Biochemist: The target is a bacterial PEGA domain-containing protein: MRIEITPKEPMHLRVRYNGKIIWDETLEPGKHDIEVEHPKTCGTAELSLVEDDDSEFPIASAEYGDCKCDGGHTA

The starting antibody Fv, numbered sequentially along each chain, is: VH: EVQLQQSGPELVKPGASVKVSCKASGYTIARYTMYWVKQSHGKSLEWIGYIFDLFDLTSYNQKFKGKATLTVDKSSSTAFMHLNSLTSEDSAVYYCARSADGEHNVMGYWGQGTSVTVSS VL: DIVLTQSPASLAVSLGQRATISCKASQSVYLNGTNRFNWYQQKPGQPPKLLIYAASNLASAIPARFSGSGSGTDFTLNIHPVQEEDAATYYCQQYYLNQFTFGGGTKLEIK

Predicted structure:
């Protein structure tokens, strides 16, 4: 998952891939361009803001691979 | 208390532009996602886009890319939506909405709406 | 885009009875343990008002006679007992992958 954001204060961010945490960082203020590595399995990555109480608020998502059979003949 | 006060009704000619304002009070405007929603007469609601100023992040419904531009002015605590090249199809009520407390993807607080009428 | 289809388009319910409103999504809106799905109420001349978030969570200050259920593609809003002030149009809304769409609305009238 490629993340292009410019936090204006220190921000705790988390990426889950199919529900599993694969990246969890606090970004300092300024421009960031980050490539988050994910498993080769098909799935959905979700970037969330993490608050002080560890609650998560989704701010971006991306799909990887073809997890659907849209006439394409998977599972 | 969270309040969103939108600018007054607009009557404009085709081809013109309009800038709708949404003044926020009771919270720091940059810390919460601001949504913009269109409601045409007798029709459902359409999401236009959102701005999350804390990340310098904007996102648009593909239908409104090139039509709408979203900005925030922190010094006046005001969000803006600029609509260009207006046609009769842009005649609608436009809402700003802030994310709910603890739920950034849920439209929890709504402005009163701004009527935009495009007539020749 | 995920299309939300509401049914019925309108209904009339007697005071004190149950109103049941359905919303079907063209694909699942479930992601990472959460149904990305909300319900709103709109009375004439007013902005929409949040009723239910994440399919089944009651929003602040909303009476317990409102409830939401369902998962994935099929969602239901229930109002029981229906009161006079519940006459409004109800909209479902989804936000899967940060793309937001609304249902066509369901108008509730009190007999």
């Amino acid at each position: 998952m490629r993340i292009e954001i410019t936090p204006k204060e220190p921000m705790h961010l988390r990426v889950r891939y199919n529900g599993k945490i694969i990246w969890d960082e606090t970004l300092e203020p300024g421009k960031h361009d980050i490539e988050v590595e994910h498993p080769k399995t098909c799935g959905t990555a979700e970037l969330s803001l993490v608050e002080d109480d560890d609650s998560e608020f989704p701010i971006a998502s991306a799909e990887y691979g073809d997890c659907k059979c849209d006439g394409g003949h998977t599972a | 208390e969270v309040q969103l006060q939108q600018s007054g009704p607009e009557l404009v000619k085709p081809g013109a532009s309009v800038k709708v304002s949404c003044k926020a009070s009771g919270y720091t405007i940059a810390r919460y996602t601001m949504y913009w929603v269109k409601q045409s007469h007798g029709k459902s609601l359409e999401w236009i886009g959102y701005i999350f100023d804390l990340f310098d992040l904007t996102s648009y419904n593909q239908k409104f890319k090139g039509k709408a531009t979203l900005t925030v002015d922190k010094s006046s605590s005001t969000a803006f939506m600029h609509l260009n090249s207006l046609t009769s199809e842009d005649s609608a009520v436009y809402y700003c909405a802030r994310s709910a407390d603890g739920e950034h993807n849920v439209m929890g607080y709504w402005g009163q709406g701004t009527s935009v009428t495009v007539s020749s | 885009d995920i299309v939300l289809t509401q049914s019925p388009a309108s209904l009339a319910v007697s005071l004190g009875q149950r109103a049941t409103i359905s919303c079907k999504a063209s694909q699942s809106v479930y992601l990472n343990g959460t149904n990305r799905f909300n319900w709103y109420q709109q009375k004439p001349g007013q902005p929409p008002k949040l009723l239910i978030y994440a399919a089944s969570n009651l929003a602040s200050a909303i009476p317990a006679r409102f409830s939401g259920s369902g998962s994935g593609t099929d969602f239901t809003l229930n109002i029981h007992p229906v009161q006079e002030e519940d006459a409004a149009t109800y909209y479902c809304q989804q936000y899967y992958l940060n793309q937001f769409t609304f249902g066509g609305g369901t108008k509730l009238e009190i007999k």

Structural biologist: All structures and binding outcomes here are predictions, with no experiment behind them.

Biochemist: What does light-chain p.Asn98Trp do in the first round?

Structural biologist: Predicted binding is weaker. In CDR-L3, Asn98 rests against target Ile59 and hydrogen-bonds to its backbone. Tryptophan may be too bulky here, but the mutant yields no reliable pose to check.

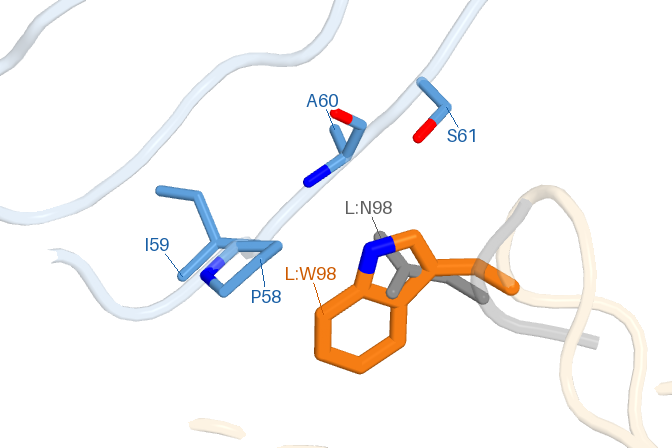
Light-chain p.Asn98Trp, with the old side chain gray, the new one orange and target Pro58 through Ser61 blue. In every panel, a dashed line is a polar contact in that particular model; the text follows the consensus of the predictions, so the two can differ.

Biochemist: And heavy-chain p.Phe55Ser?

Structural biologist: Predicted binding is about the same, so the starting design stays. This CDR-H2 phenylalanine contacts target Met11 and Leu49. Serine touches target Ile5 and Met11 and adds a backbone-to-backbone hydrogen bond with Thr6, perhaps offsetting the lost ring.

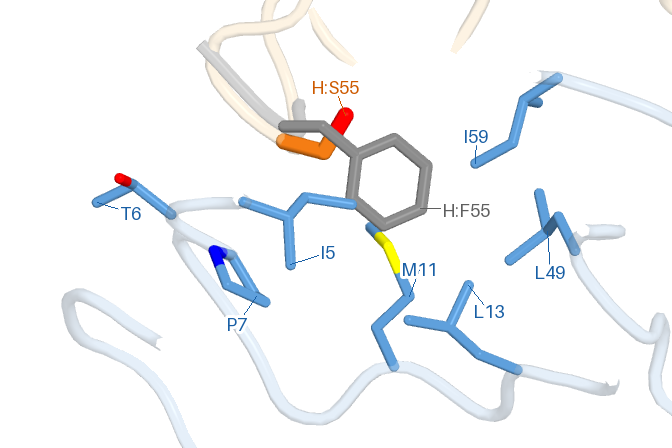
Heavy-chain p.Phe55Ser near target Ile5, Thr6, Met11 and Leu49.

Biochemist: What about heavy-chain p.Phe52Ser, in the same loop?

Structural biologist: It underperforms in silico. Phe52 only grazes target Leu49, yet with serine the complex cannot be placed confidently. That light contact hardly explains the loss; the ring may also support its own loop.

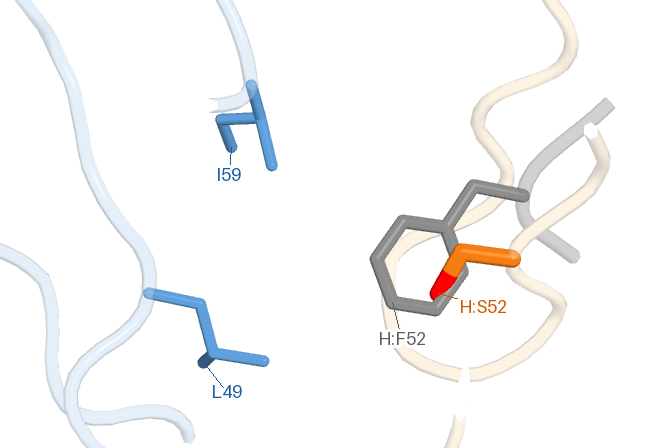
Heavy-chain p.Phe52Ser beside target Leu49 and Ile59.

Biochemist: How does light-chain p.Gln27Val fare?

Structural biologist: The calculation is essentially indifferent, and the mutation is not kept. Neither residue at this CDR-L1 position makes lasting contact with the target.

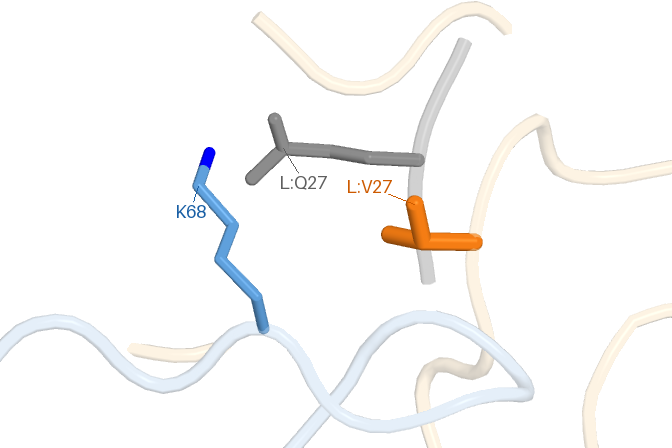
Light-chain p.Gln27Val shown with target Lys68.

Biochemist: What happens with heavy-chain p.Phe55Met?

Structural biologist: Predicted binding is stronger, and this becomes the incumbent. Methionine keeps phenylalanine's contacts with target Met11 and Leu49, adds Ile5, Leu13 and Ile59, and forms the backbone bond with Thr6. Serine makes that bond without a net gain, so the benefit plausibly comes from combining it with a flexible chain that fills this hydrophobic patch. Elsewhere, light-chain Asn98 trades its hydrogen bond to the target Ile59 backbone for one to Ser61.

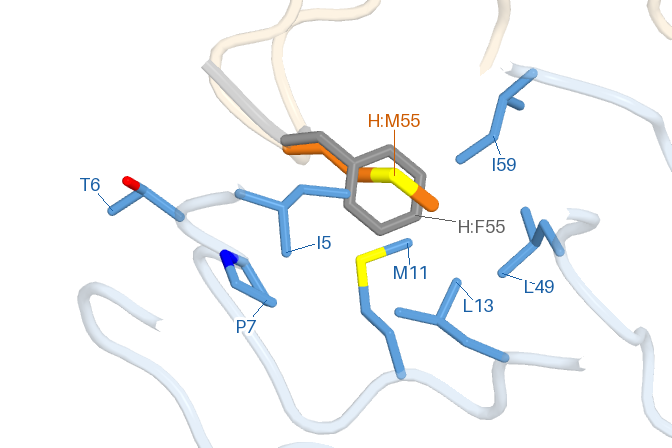
Heavy-chain p.Phe55Met among target Ile5, Thr6, Met11, Leu13, Leu49 and Ile59.

Biochemist: And light-chain p.Arg36Pro + p.Asn98Ala?

Structural biologist: The pair is predicted to impair binding severely, and no dependable pose emerges. Proline cannot make the salt bridge from CDR-L1 Arg36 to target Glu46, and may distort the loop. Alanine lacks the amide of Asn98, which in the incumbent hydrogen-bonds to target Ser61 and the Pro58 backbone. Either mutation, or both, could be responsible.

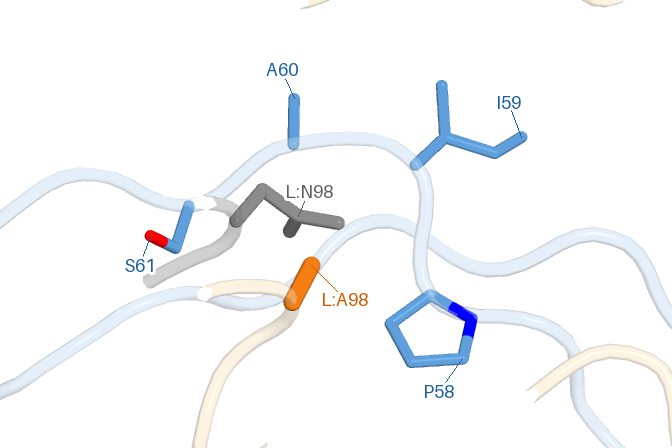
Light-chain p.Asn98Ala beside target Pro58 through Ser61.

Biochemist: What comes of heavy-chain p.Gly102Arg + light-chain p.Asn98Ile?

Structural biologist: It outperforms the incumbent in silico, and both mutations carry forward. In CDR-H3, Gly102 merely brushes target Phe57, whereas arginine reaches target Asp53 for a salt bridge. Light-chain Ile98 gives up asparagine's hydrogen bonds and lies against target Pro58 and Ala60. Charge pairing and nonpolar packing could each help, but this round cannot separate them.

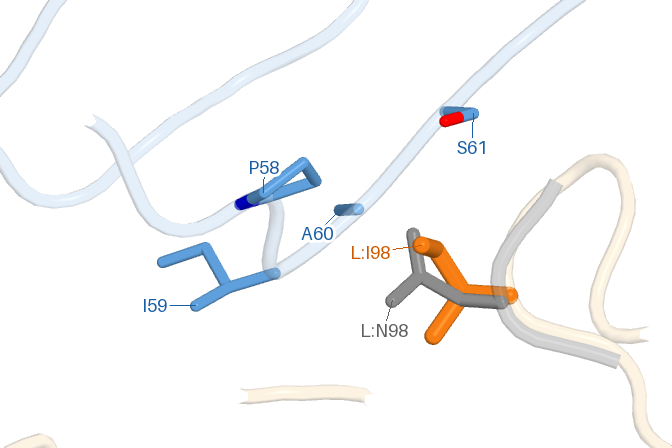
Light-chain p.Asn98Ile with target Pro58, Ile59, Ala60 and Ser61.

Biochemist: How about light-chain p.Leu97Asp?

Structural biologist: Predicted binding is much weaker. Leu97, in CDR-L3, sits against target Ser61 and Glu63, while aspartate scarcely reaches Ser61. Lost packing and a negative charge near that glutamate are likely causes. Heavy-chain Asn105 also loses its hydrogen bond to the target Pro58 backbone.

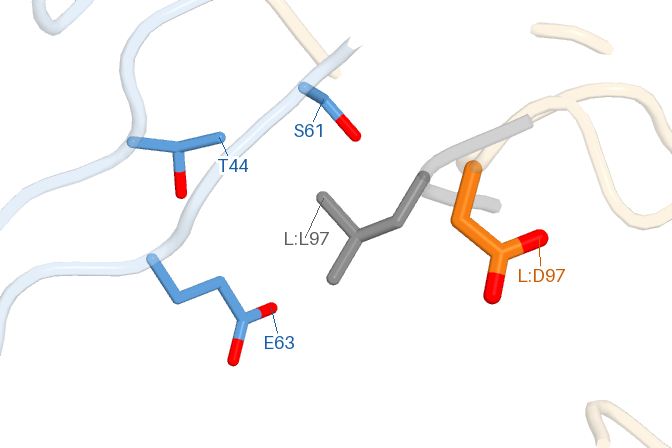
Light-chain p.Leu97Asp near target Thr44, Ser61 and Glu63.

Biochemist: What does heavy-chain p.Asn105Pro do?

Structural biologist: It is favored by the calculation and joins the incumbent. This CDR-H3 position exchanges its hydrogen bond to the target Pro58 backbone for packing against target Phe57 and Pro58, rings that plausibly suit a nonpolar partner. Its neighbors adjust too: heavy-chain Ser99 gains packing against target Phe57 as heavy-chain His104 loses it, and heavy-chain Arg102 now contacts target Glu51 and forms a salt bridge with it.

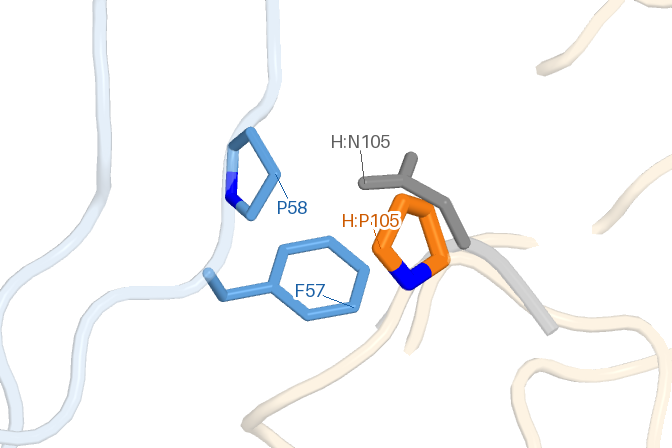
Heavy-chain p.Asn105Pro beside target Phe57 and Pro58.

Biochemist: And heavy-chain p.Arg102Gly + light-chain p.Ile98Asn?

Structural biologist: This double reversion underperforms by a wide margin in silico. Glycine loses the salt bridge and packing with target Glu51. Asparagine touches only target Ile59, where isoleucine spans Pro58, Ile59 and Ala60. Heavy-chain Met55 regains a lapsed contact with target Leu49, evidently too little to compensate.

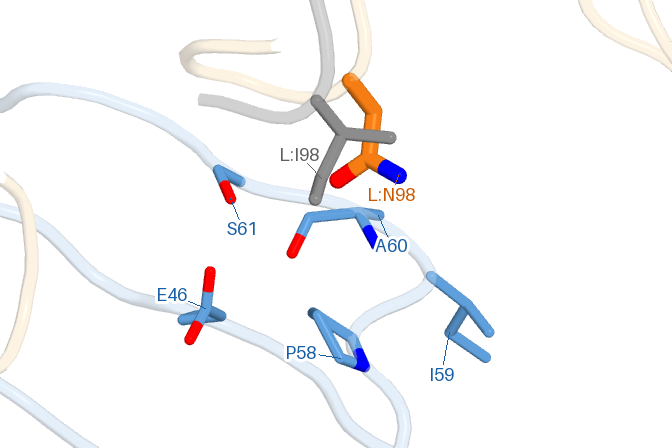
Light-chain p.Ile98Asn with target Glu46 and Pro58 through Ser61.

Biochemist: What about heavy-chain p.Tyr35Asn + p.Leu54Phe?

Structural biologist: Together they are predicted to impair binding. In CDR-H1, Tyr35 skims target Phe57, and asparagine has no stable contact. In CDR-H2, Phe54 preserves leucine's backbone bond with target Lys8 and its packing against Glu9 and Met11. Heavy-chain Lys74 also comes close to target Lys8, a possible repulsion, but neither mutation can be singled out.

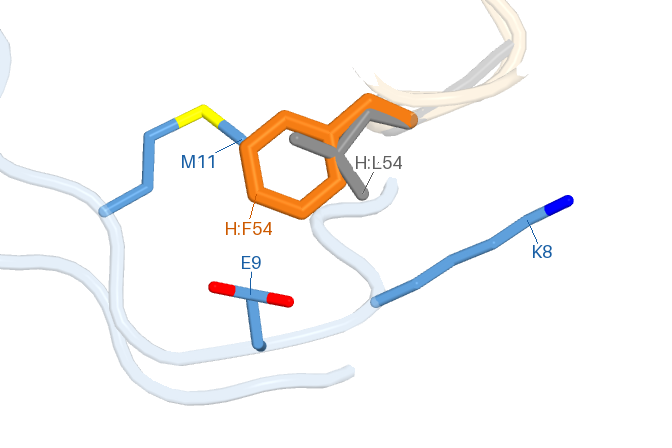
Heavy-chain p.Leu54Phe near target Lys8, Glu9 and Met11.

Biochemist: How does heavy-chain p.His104Phe compare?

Structural biologist: It is disfavored by the calculation. Both residues make only glancing contact with target Phe57, and heavy-chain Met55 picks up target Leu49, so the contacts do not explain the result.

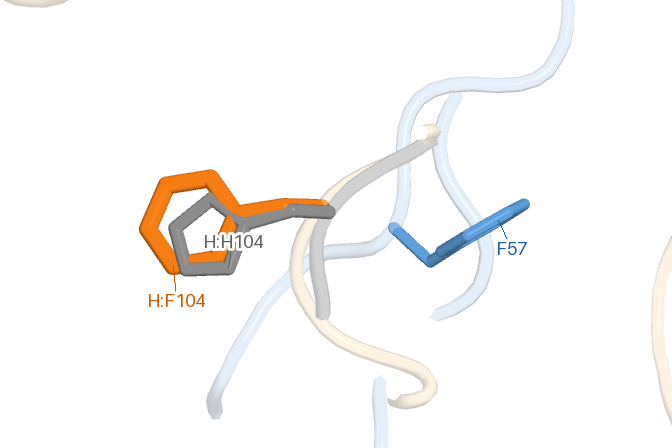
Heavy-chain p.His104Phe beside target Phe57.

Biochemist: And light-chain p.Ile98Asn alone?

Structural biologist: Predicted binding is far weaker. Asparagine offers a hydrogen bond to target Ser61 in place of isoleucine's packing across Pro58, Ile59 and Ala60. This isolates light-chain Ile98 as a major contributor in the incumbent. Given the earlier tryptophan result, the site seems to prefer a hydrophobic side chain of moderate size.

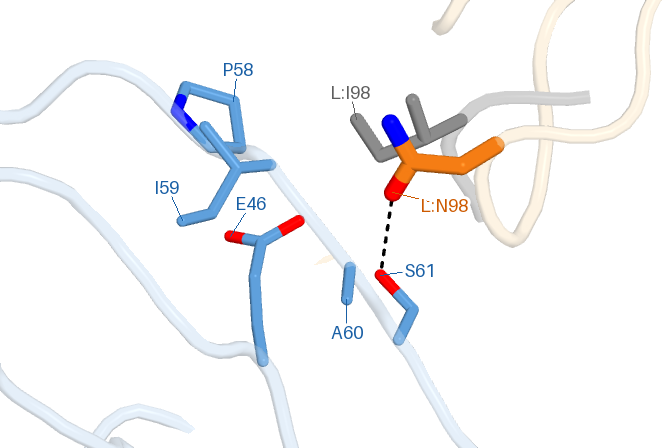
Light-chain p.Ile98Asn alongside target Pro58, Ile59, Ala60 and Ser61.

Biochemist: What happens with heavy-chain p.Asp56Trp?

Structural biologist: It underperforms the incumbent in silico. This CDR-H2 aspartate hardly touches target Thr6, while tryptophan lies against Thr6 and Lys8. Added contact does not account for a loss, though removing a negative charge near that lysine might.

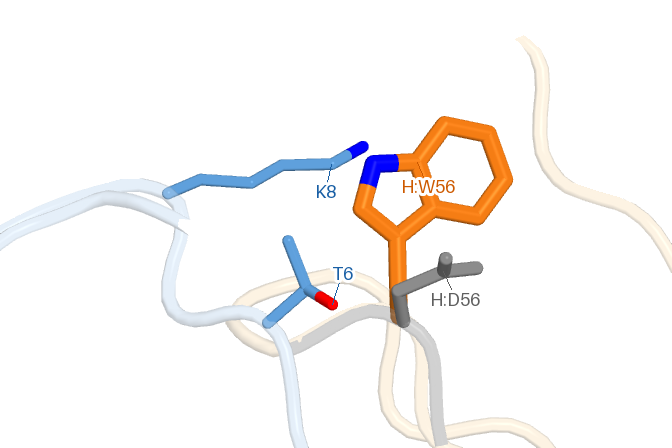
Heavy-chain p.Asp56Trp near target Thr6 and Lys8.

Biochemist: And next door, heavy-chain p.Leu57Asp?

Structural biologist: That is predicted to impair binding. Leucine rests on target Ile59, which aspartate only grazes, and light-chain Ile98 loses its contact with the same residue. A carboxylate is probably a poor match for this nonpolar surface.

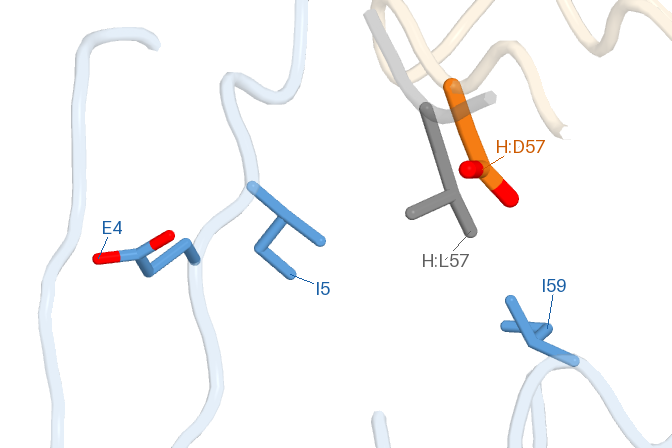
Heavy-chain p.Leu57Asp with target Glu4, Ile5 and Ile59.

Biochemist: What does heavy-chain p.Phe52Asn do?

Structural biologist: The calculation disfavors it. In the incumbent, Phe52 packs against target Leu49 and Ile59; asparagine makes no persistent contact, although heavy-chain Met55 gains target Leu49. Serine also falls short here, suggesting that small polar residues cannot replace the hydrophobic ring.

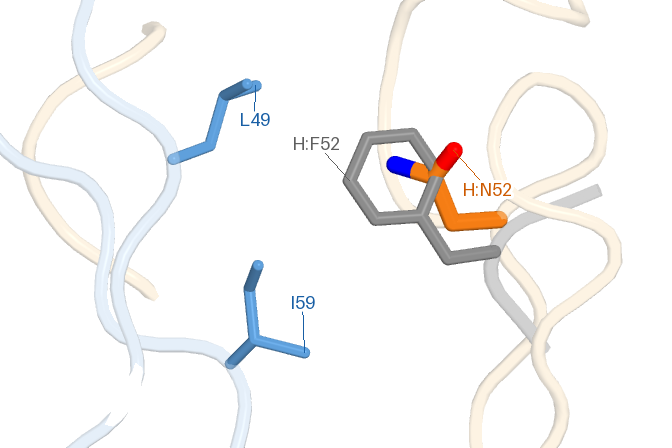
Heavy-chain p.Phe52Asn beside target Leu49 and Ile59.

Biochemist: How about heavy-chain p.Leu54Ile + p.Leu57Phe?

Structural biologist: The pair is predicted to improve binding, and both are kept. Ile54 retains the backbone bond with target Lys8 and the packing against Glu9 and Met11. Heavy-chain Phe57 sits on target Ile59, as leucine does. The new contact is between heavy-chain Phe52 and target Phe57, so the loop may fit more snugly, but neither mutation can take the credit alone.

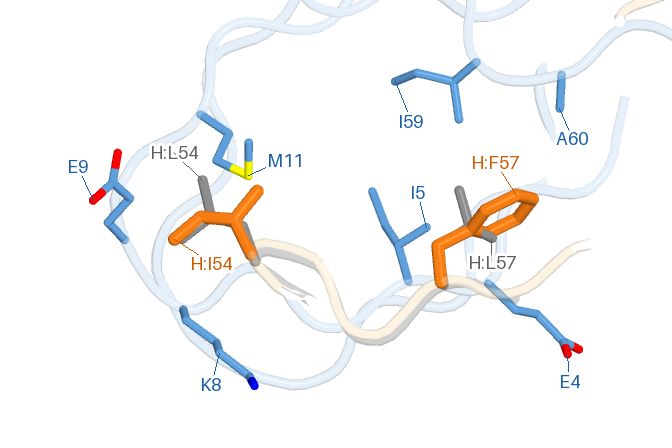
Heavy-chain p.Leu54Ile + p.Leu57Phe near target Lys8, Glu9, Met11 and Ile59.

Biochemist: And heavy-chain p.Tyr50Phe?

Structural biologist: Predicted binding is essentially unchanged, so the incumbent stays. Tyr50, in CDR-H2, hydrogen-bonds to the backbone of target Ile59. Phenylalanine lacks the hydroxyl and just brushes that residue, which suggests the bond adds little net benefit.

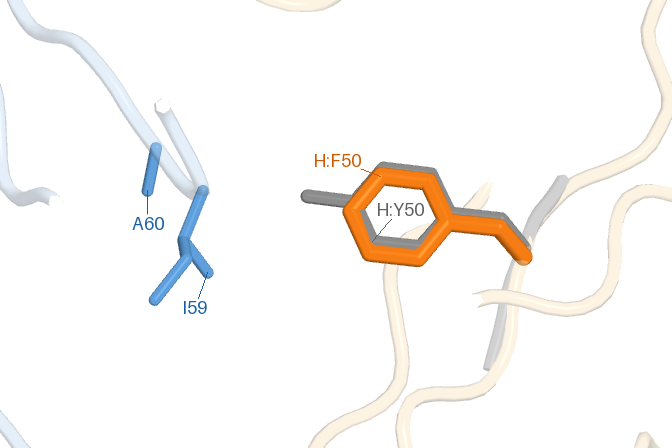
Heavy-chain p.Tyr50Phe beside target Ile59 and Ala60.

Biochemist: Which design comes out best overall?

Structural biologist: The one carrying heavy-chain p.Leu54Ile + p.Phe55Met + p.Leu57Phe + p.Gly102Arg + p.Asn105Pro and light-chain p.Asn98Ile. Its interface is confidently modelled, and its predicted binding is far stronger than the starting design's. Its sequence is: VH: EVQLQQSGPELVKPGASVKVSCKASGYTIARYTMYWVKQSHGKSLEWIGYIFDIMDFTSYNQKFKGKATLTVDKSSSTAFMHLNSLTSEDSAVYYCARSADREHPVMGYWGQGTSVTVSS VL: DIVLTQSPASLAVSLGQRATISCKASQSVYLNGTNRFNWYQQKPGQPPKLLIYAASNLASAIPARFSGSGSGTDFTLNIHPVQEEDAATYYCQQYYLIQFTFGGGTKLEIK

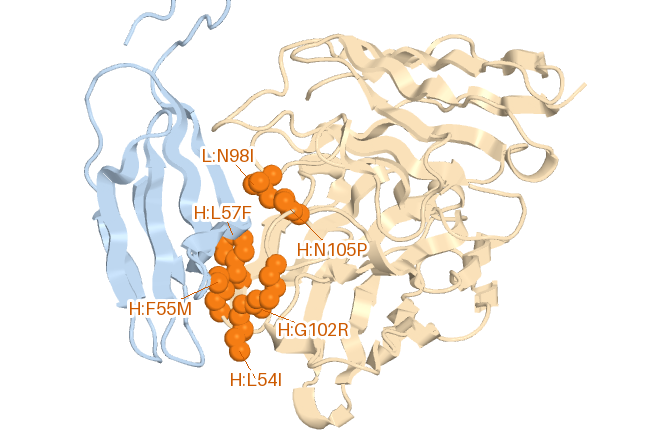
The final complex, with the target pale blue, the binder pale orange and side chains that differ from the start as orange spheres.

Biochemist: So what does this target want from a binder?

Structural biologist: The predictions chiefly favor nonpolar packing along the target strand from Phe57 to Ala60 and on the patch around Met11 and Leu49. Single mutations support a medium-sized hydrophobe like light-chain Ile98 and, on the heavy chain, flexible Met55, compact Pro105 and aromatic Phe52. Heavy-chain Ile54 and Phe57 are favored as a pair, and light-chain Leu97 extends the packing to target Ser61 and Glu63.

Complementary charges surround this core in the model. Heavy-chain Arg31, Asp53 and Arg102 pair with target Glu9, Lys8 and Glu51, respectively, and light-chain Arg36 pairs with target Glu46, though no round isolates any of these bridges.

The calculation disfavors aspartate at heavy-chain 57 or light-chain 97, small polar residues at heavy-chain 52, and asparagine at light-chain 98. Bulk alone is no remedy, since tryptophan at light-chain 98 or heavy-chain 56 and phenylalanine at heavy-chain 104 all underperform in silico. Along this target strand, the predictions favor well-fitted nonpolar side chains over side-chain hydrogen bonds.